# Editing a minibinder against a DUF4142 domain-containing protein

The target is a DUF4142 domain-containing protein from Paracoccaceae.

Target sequence: MIRKVTCAVFLGLSSILAGCGEPTEPSFAMKNEIVELDLHSLVRGQSNELLSMTEALQKNASRSFSSPRKLSETLEESIVQMDQIHMNLPTLLADQDVEIAAMRQAVADKTTSKSLLKARYEAMRAYRTALIQSLDSSAGRTSQTLRALQASERPDLMPLMQDAKILSRDLNAARTMIQMQM

Starting binder sequence: MDRRIRRLEKVLDRIEKDLASGDRYRDRKKIEFFLIYARELIESLIAEGVDVSEYRRRYRRLRAEFRRQVARE

Co-folded model of the target and the binder:
Amino acid sequence: MIRKVTCAVFLGLSSILAGCGEPTEPSFAMKNEIVELDLHSLVRGQSNELLSMTEALQKNASRSFSSPRKLSETLEESIVQMDQIHMNLPTLLADQDVEIAAMRQAVADKTTSKSLLKARYEAMRAYRTALIQSLDSSAGRTSQTLRALQASERPDLMPLMQDAKILSRDLNAARTMIQMQM
Amino acid sequence: MDRRIRRLEKVLDRIEKDLASGDRYRDRKKIEFFLIYARELIESLIAEGVDVSEYRRRYRRLRAEFRRQVARE
């Protein structure tokens, strides 16, 4: 029964407030989760930060990797961001599927309309499509950076090629995960 | 390399935790997606020559347990 208290892994979703016990800045959060984490907005924000970071990789590459320290830092930050996206994505996609299933049941029970279900389904697909497009853009920038690293043949940058390969694979895996549910 | 192993460990830990949960439908969908991700991580590491035999065995045990829970329902 000890396991039943794990409630706050991902969200500020209102189910259980006990999970935020720490600093207790919780005066407002305890009051019914008014500050809820919106996982949709969180993941979109993460993907947008990734776009900025992979743009910075591209710029460094276009300047012949004039800042190897910045390259290393940005690659590491990007990989950490992908870590977060990968840990959030399964929950995000599952929550969307559950919502659609619940609306299908409500249509069958005649407590909502087919047009409302269609609108929510299409909003979900638009969100997933936009997220895929964002990840694809970051993947393209990462691939260009990796190719430039390979072409540079600079021994001091070779360790960073592994990080670029990791980032590229993380981006493709996230896209694939979303596409499998389209 | 070490980073991707840590990530794989976290994913497998999450699958195991979710398999112990009581919310079948919501947890089933989440577990399915985490199993897909674990498989992709394992395959990627194998393709690069990394020895992940221990993690692959754990993945298979967790997948089998998941399938048993689905079959009982």
């Amino acid at each position: 029964m000890i396991r039943k208290v794990t409630c706050a892994v991902f969200l500020g979703l209102s189910s259980i407030l006990a999970g935020c016990g720490e600093p207790t800045e919780p005066s407002f959060a305890m009051k019914n989760e008014i500050v809820e984490l919106d996982l949709h907005s969180l993941v979109r924000g993460q993907s947008n930060e990734l776009l900025s970071m992979t743009e910075a990789l591209q710029k460094n590459a276009s300047r012949s990797f004039s800042s190897p320290r910045k390259l290393s830092e940005t690659l590491e930050e990007s990989i950490v961001q992908m870590d977060q996206i990968h840990m959030n994505l399964p929950t995000l996609l599952a929550d969307q599927d559950v919502e659609i299933a619940a609306m299908r049941q409500a249509v069958a029970d005649k407590t909502t309309s087919k047009s409302l279900l269609k609108a929510r389904y299409e909003a979900m697909r638009a969100y997933r499509t936009a997220l895929i497009q964002s990840l694809d853009s970051s993947a393209g920038r990462t691939s260009q950076t990796l190719r430039a690293l390979q072409a540079s043949e600079r021994p001091d940058l070779m360790p960073l090629m592994q990080d670029a390969k990791i980032l590229s694979r993380d981006l493709n895996a996230a896209r694939t995960m979303i596409q499998m549910q389209m | 390399m070490d980073r991707r192993i840590r990530r794989l460990e976290k994913v497998l830990d999450r699958i195991e935790k979710d398999l112990a949960s009581g919310d079948r439908y919501r947890d089933r969908k989440k577990i399915e997606f985490f199993l897909i991700y674990a498989r992709e991580l394992i395959e990627s590491l194998i393709a690069e020559g990394v020895d992940v035999s221990e993690y692959r065995r754990r993945y298979r045990r967790l997948r089998a347990e998941f399938r048993r829970q689905v079959a009982r329902e």

All structures here are computed, as is every verdict on whether an edit strengthens, weakens or maintains binding; nothing is measured.

## 1. Positions 26 and 48

The first step makes two edits in the binder's second helix, R to K at position 26 and E to Q at position 48. Predicted binding is reduced.

One edit keeps a positive charge on a shorter side chain, and the other replaces an acid with a neutral amide. Neither the starting design nor this variant can be placed reliably on the target, so there are no contacts to explain the difference. The starting design remains the running best.

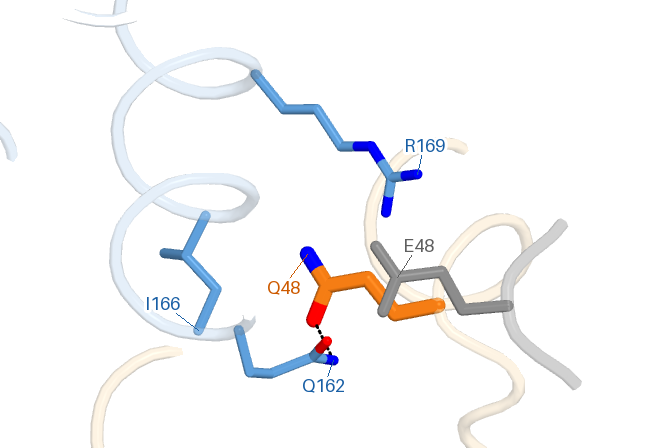
The edit E to Q at position 48 is shown near target Q162, I166 and R169, with the old side chain in gray, the new one in orange and the target's residues in blue. These views use one predicted model apiece and draw its polar contacts as dashes; the text follows the consensus of the predictions, so the two can differ.

## 2. Positions 7, 33 and 47

This step combines R to K at position 7, in the first helix, with F to N at position 33 and A to E at position 47, in the second. Predicted binding is greatly improved.

The binder now settles into a definite pose. Its K7 lies against target D83 and forms salt bridges with D83 and D170. Binder N33 packs against target P90 and hydrogen bonds to that residue's backbone and to target Q181, which a phenylalanine side chain could not do. Binder E47 makes no lasting contact.

A positive charge between acids and an amide among polar partners both make chemical sense, but the gain cannot be assigned to any single edit. All three are carried forward in the new running best.

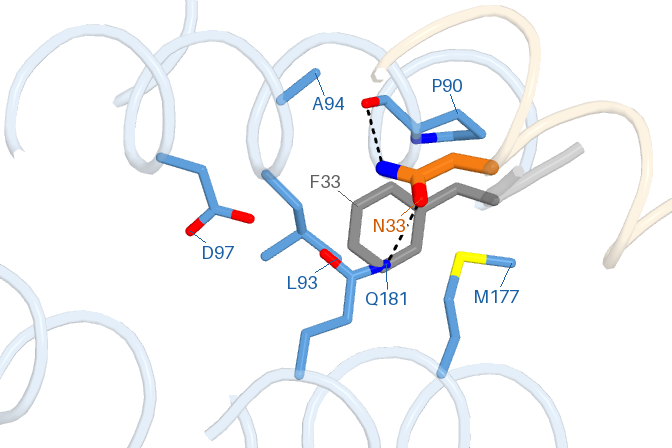
The edit F to N at position 33 is shown with target P90, L93, A94, D97, M177 and Q181.

## 3. Position 7

The edit K to H at position 7 is predicted to impair binding.

Binder H7 still touches target D83 and also meets M87, but the salt bridges to D83 and D170 are gone. The pose shifts: binder R4, R26 and K29 come to rest on target I166, V98 and D97, respectively, while binder V11 leaves target M87. Histidine is shorter than lysine and mostly uncharged at neutral pH, so it probably serves this acidic site less well. The running best keeps K7.

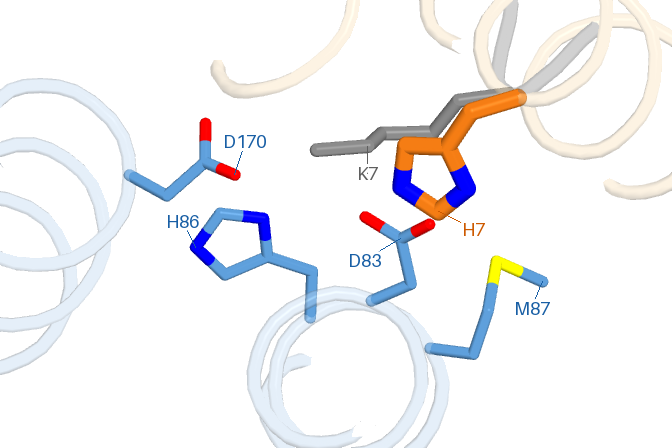
The edit K to H at position 7 is shown with target D83, H86, M87 and D170.

## 4. Position 34

With F to L at position 34, in the second helix, predicted binding is sharply reduced.

In the running best, binder F34 rests on target P90. With leucine, the binder no longer has a dependable pose. Aromatic faces stack well against proline rings, and a smaller, branched side chain may be unable to supply that fit even though it is hydrophobic. F34 stays.

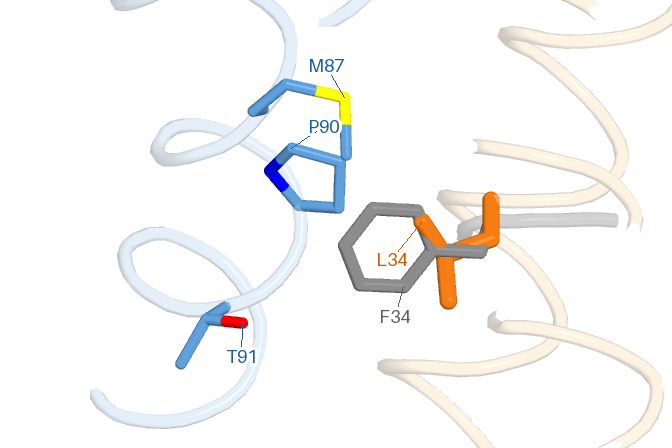
The edit F to L at position 34 is shown with target M87, P90 and T91.

## 5. Position 26

Next comes R to L at position 26, and predicted binding is reduced.

Binder R26 only grazes target V98, and L26 has no consistent partner. Elsewhere, binder D27 comes close to target D95, pairing like charges, and binder V11 loses its contact with target M87. These indirect changes may contribute to the loss. The edit is dropped.

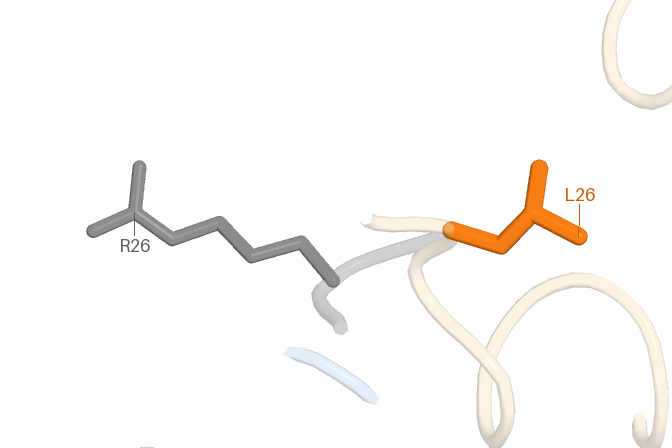
The edit R to L at position 26 is shown with the old binder laid onto the new pose and no target residue near enough to draw.

## 6. Position 26

The edit R to V at position 26 is predicted to impair binding.

Like leucine, valine gives up the light touch on target V98 and finds nothing in its place. So small a change in contacts does not really explain the result, but it shows that a residue at the fringe of an interface is not always free to vary. The running best retains R26.

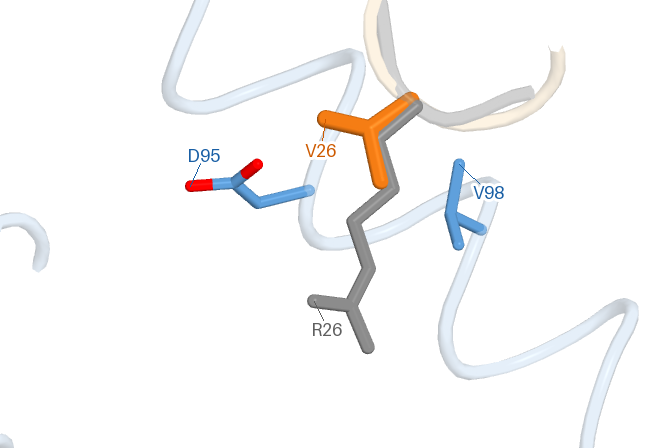
The edit R to V at position 26 is shown with target D95 and V98.

## 7. Position 34

This step tries F to P at position 34. Predicted binding is greatly reduced.

The aromatic ring that lay on target P90 is removed, and the pose becomes uncertain. Proline also lacks the backbone NH needed for helical hydrogen bonding, so it may distort the binder's second helix as well. The running best is unchanged.

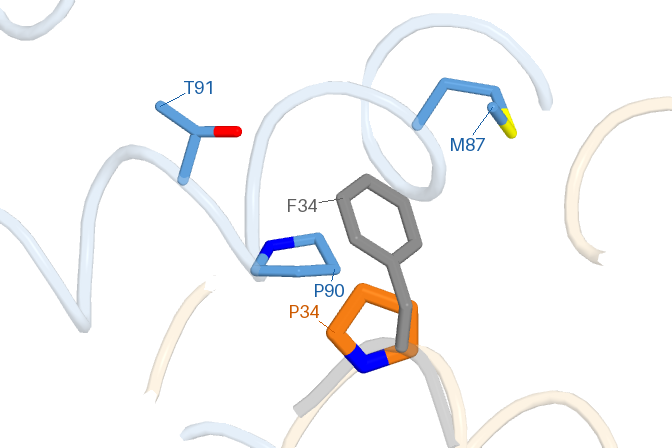
The edit F to P at position 34 is shown with target M87, P90 and T91, the variant being laid onto the earlier design's pose.

## 8. Positions 14 and 37

Here R to V at position 14, in the first helix, accompanies Y to H at position 37, in the second. Together they are predicted to impair binding severely.

In the running best, binder R14 hydrogen bonds to target T91, while binder Y37 hydrogen bonds to target H86 and packs against H86 and M177. The variant has no reliable pose. Valine cannot make the bond to T91, and histidine puts a smaller, polar ring beside a methionine. Either could be responsible, and neither is kept.

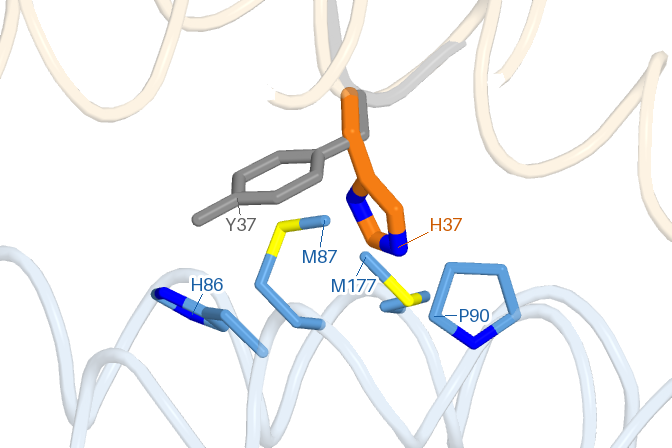
The edit Y to H at position 37 is shown with target H86, M87, P90 and M177, the variant being laid onto the earlier design's pose.

## 9. Position 34

After the edit F to M at position 34, predicted binding is much reduced.

Methionine is hydrophobic, flexible and at home in a helix, yet the binder again fails to find a clear position on the target. This strengthens the inference that the surface at target P90 needs the broad, rigid face of a ring. F34 is retained.

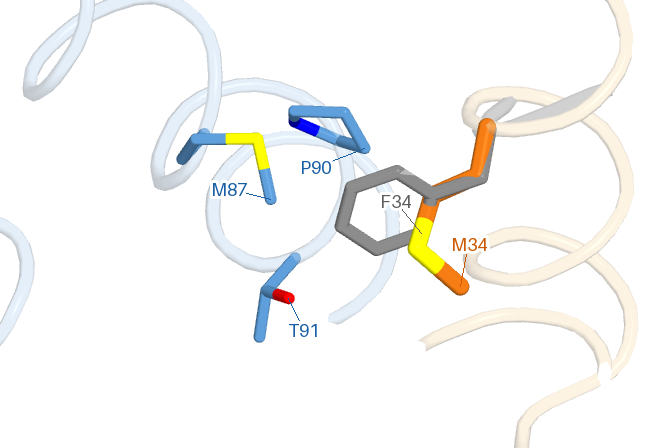
The edit F to M at position 34 is shown with target M87, P90 and T91, the variant being laid onto the earlier design's pose.

## 10. Positions 3 and 34

The edits are R to Y at position 3, near the start of the first helix, and F to R at position 34. Predicted binding is heavily reduced.

Binder R3 had formed salt bridges with target E76 and D163 and lain against I79. Tyrosine removes that positive charge, while arginine at position 34 puts a charge where the ring met target P90. No trustworthy pose remains. Losing F34 has been enough to do this before, so the step says little about position 3. Both edits are discarded.

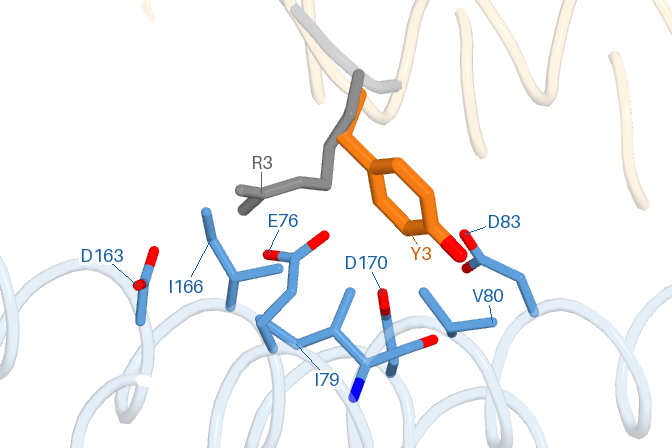
The edit R to Y at position 3 is shown with target residues including E76, I79 and D163, the variant being laid onto the earlier design's pose.

## 11. Positions 29 and 34

Pairing K to R at position 29 with F to V at position 34, both in the second helix, is predicted to impair binding greatly.

Binder K29 had rested on target A94 and formed a salt bridge with D97. Arginine could in principle preserve that pairing, whereas valine is far too small to replace the ring on target P90. The variant cannot be placed with confidence. Position 34 is the likelier cause, though the edits are not separated, and the running best stands.

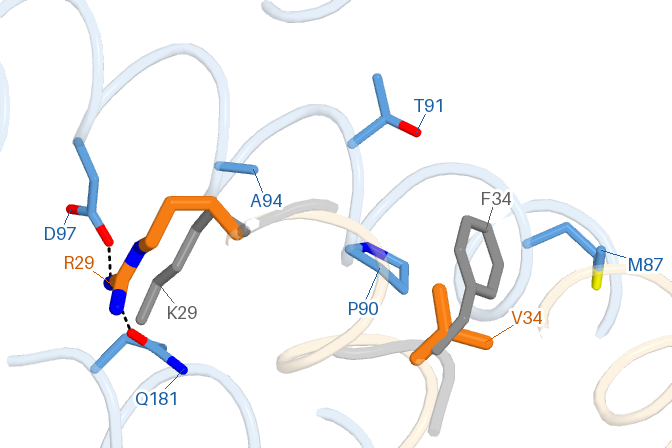
The edits K to R at position 29 and F to V at position 34 are shown with target M87, P90, T91, A94, D97 and Q181.

## 12. Positions 29 and 34

This step joins K to L at position 29 with F to I at position 34. Predicted binding is reduced by a wide margin.

Leucine cannot form a salt bridge with target D97, and isoleucine offers target P90 no aromatic face. The pose is again unresolved. The result fits the pattern at position 34, which leaves the importance of the charge at position 29 open. Neither edit is carried forward.

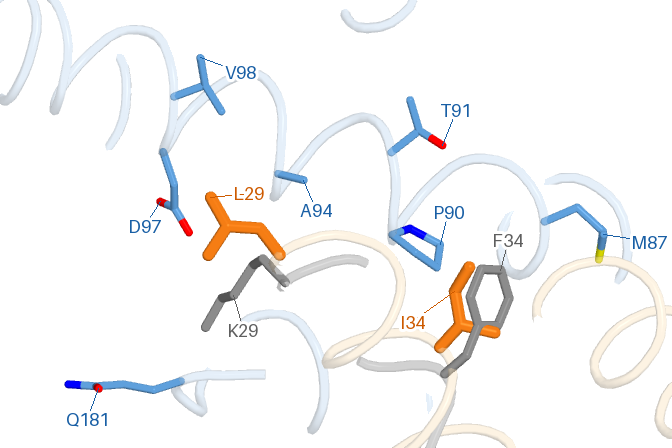
The edits K to L at position 29 and F to I at position 34 are shown with target M87, P90, T91, A94, D97 and V98.

## 13. Positions 14 and 30

With R to D at position 14 and K to Q at position 30, predicted binding is strongly reduced.

Both original residues meet target T91: binder R14 hydrogen bonds to it from the first helix, and binder K30 packs against it from the second. The variant has no well-defined pose. The edits also make the binder more negative near target D95 and D97, which may be unfavorable, but their separate effects are unknown. R14 and K30 stay.

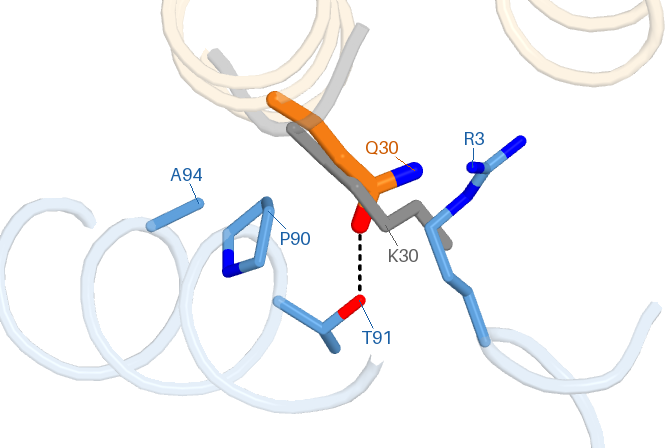
The edit K to Q at position 30 is shown with target residues including P90, T91 and A94.

## 14. Position 37

The single edit Y to V at position 37 is predicted to improve binding greatly.

Binder V37 gives up tyrosine's hydrogen bond to target H86 but still packs against H86 and M177. Elsewhere, binder R4 gains contact with target I166, binder K7 with target H86, and binder K29 with target D97.

The hydrogen bond is evidently dispensable. A plausible reading is that this site prefers a wholly nonpolar side chain, and that tyrosine's hydroxyl hindered close seating of the helices. The V37 design becomes the running best.

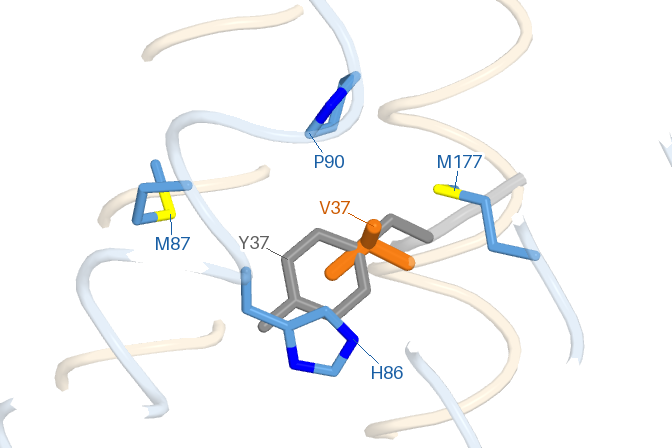
The edit Y to V at position 37 is shown with target H86, M87, P90 and M177.

## 15. Positions 17 and 37

This step combines K to A at position 17, in the first helix, with V to F at position 37. Predicted binding is improved.

Neither lysine nor alanine at position 17 has a stable target contact. Binder F37 keeps the packing on target H86 and M177 and extends it to P90, A173 and A174. Meanwhile, binder V11 loses contact with target M87, binder R26 loses a salt bridge to target D95, and binder K29 no longer packs against target D97.

Phenylalanine is tyrosine without the hydroxyl, so the result suggests that polarity, more than bulk, was the earlier obstacle. Fuller packing is the likely source of the gain, although A17 may contribute, perhaps by stabilizing its helix. Both edits enter the running best.

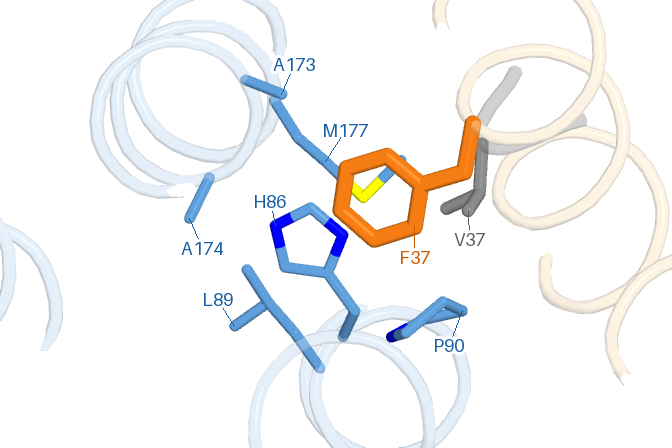
The edit V to F at position 37 is shown with target H86, L89, P90, A173, A174 and M177.

## 16. Positions 3 and 30

The edits R to K at position 3 and K to N at position 30 are predicted to impair binding substantially.

Binder K3 keeps the salt bridge to target D163 and adds one to E76, but loses arginine's packing on I79. Binder N30 hydrogen bonds to target T91 where lysine had packed against it. Binder K29 gains packing and a salt bridge with target D97. However, binder N33 and I36 both come away from target M177, and binder F37 leaves target P90.

The new polar contacts apparently do not compensate for the lost packing, though neither edit can be blamed alone. The running best is unchanged.

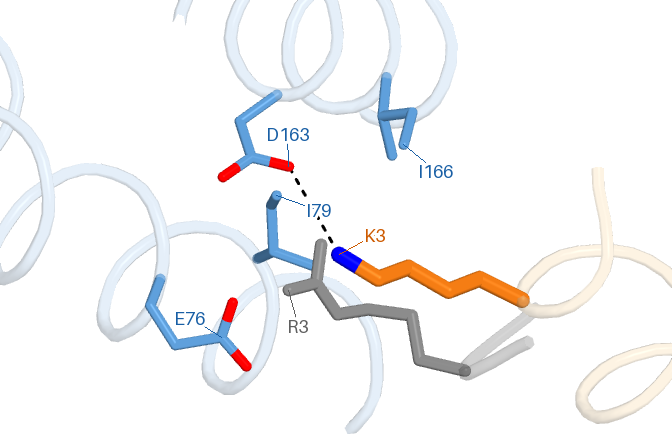
The edit R to K at position 3 is shown with target E76, I79, D163 and I166.

## The resulting design

The best design overall comes from step 15. It differs from the start by R to K at position 7, K to A at position 17, F to N at position 33, Y to F at position 37 and A to E at position 47. Its predicted binding is greatly improved, and its interface is modelled with confidence.

Final binder sequence: MDRRIRKLEKVLDRIEADLASGDRYRDRKKIENFLIFARELIESLIEEGVDVSEYRRRYRRLRAEFRRQVARE

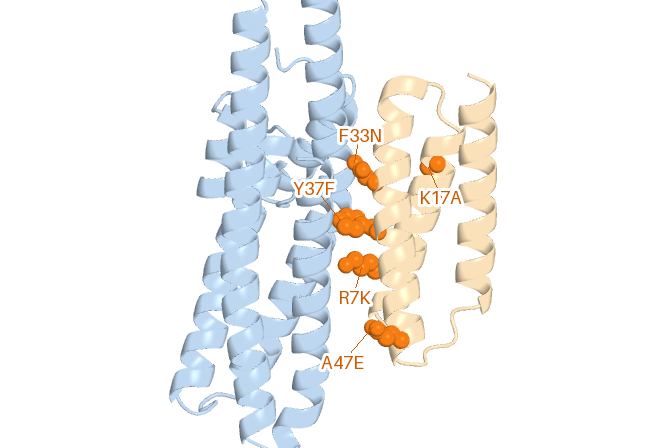
The whole final complex is shown with the target in pale blue, the binder in pale orange and the side chains that differ from the start as orange spheres.

## What this target wants from a binder

The predictions favor a nonpolar center on the binder's second helix. Position 34 needs phenylalanine against target M87 and P90, and no replacement tried there preserves a reliable pose. Position 37 suits a hydrophobic side chain, with phenylalanine in the best design reaching target H86, P90, A173, A174 and M177. Binder I36 adds packing on M177, and the small amide of binder N33 hydrogen bonds to the target's P90 backbone and Q181.

Around this center, the predictions favor complementary charges. Lysine at position 7 pairs with target D83 and D170 and hydrogen bonds to H86. Binder R3 pairs with target D163 while packing on I79, and binder R4 lies on target I166. The long side chains of binder K29 and K30 rest on target A94 and T91, respectively. Binder E47 and E48 both pair with target R169 in the final model, although neither is tested alone.

The predictions argue against removing the ring at position 34, histidine at position 7, a polar ring at position 37, and leucine or valine in place of R26. Binder R14 is also worth keeping, though the evidence comes only from paired edits. On this target, a hydrogen bond or salt bridge appears to be a poor trade for close packing around P90 and M177.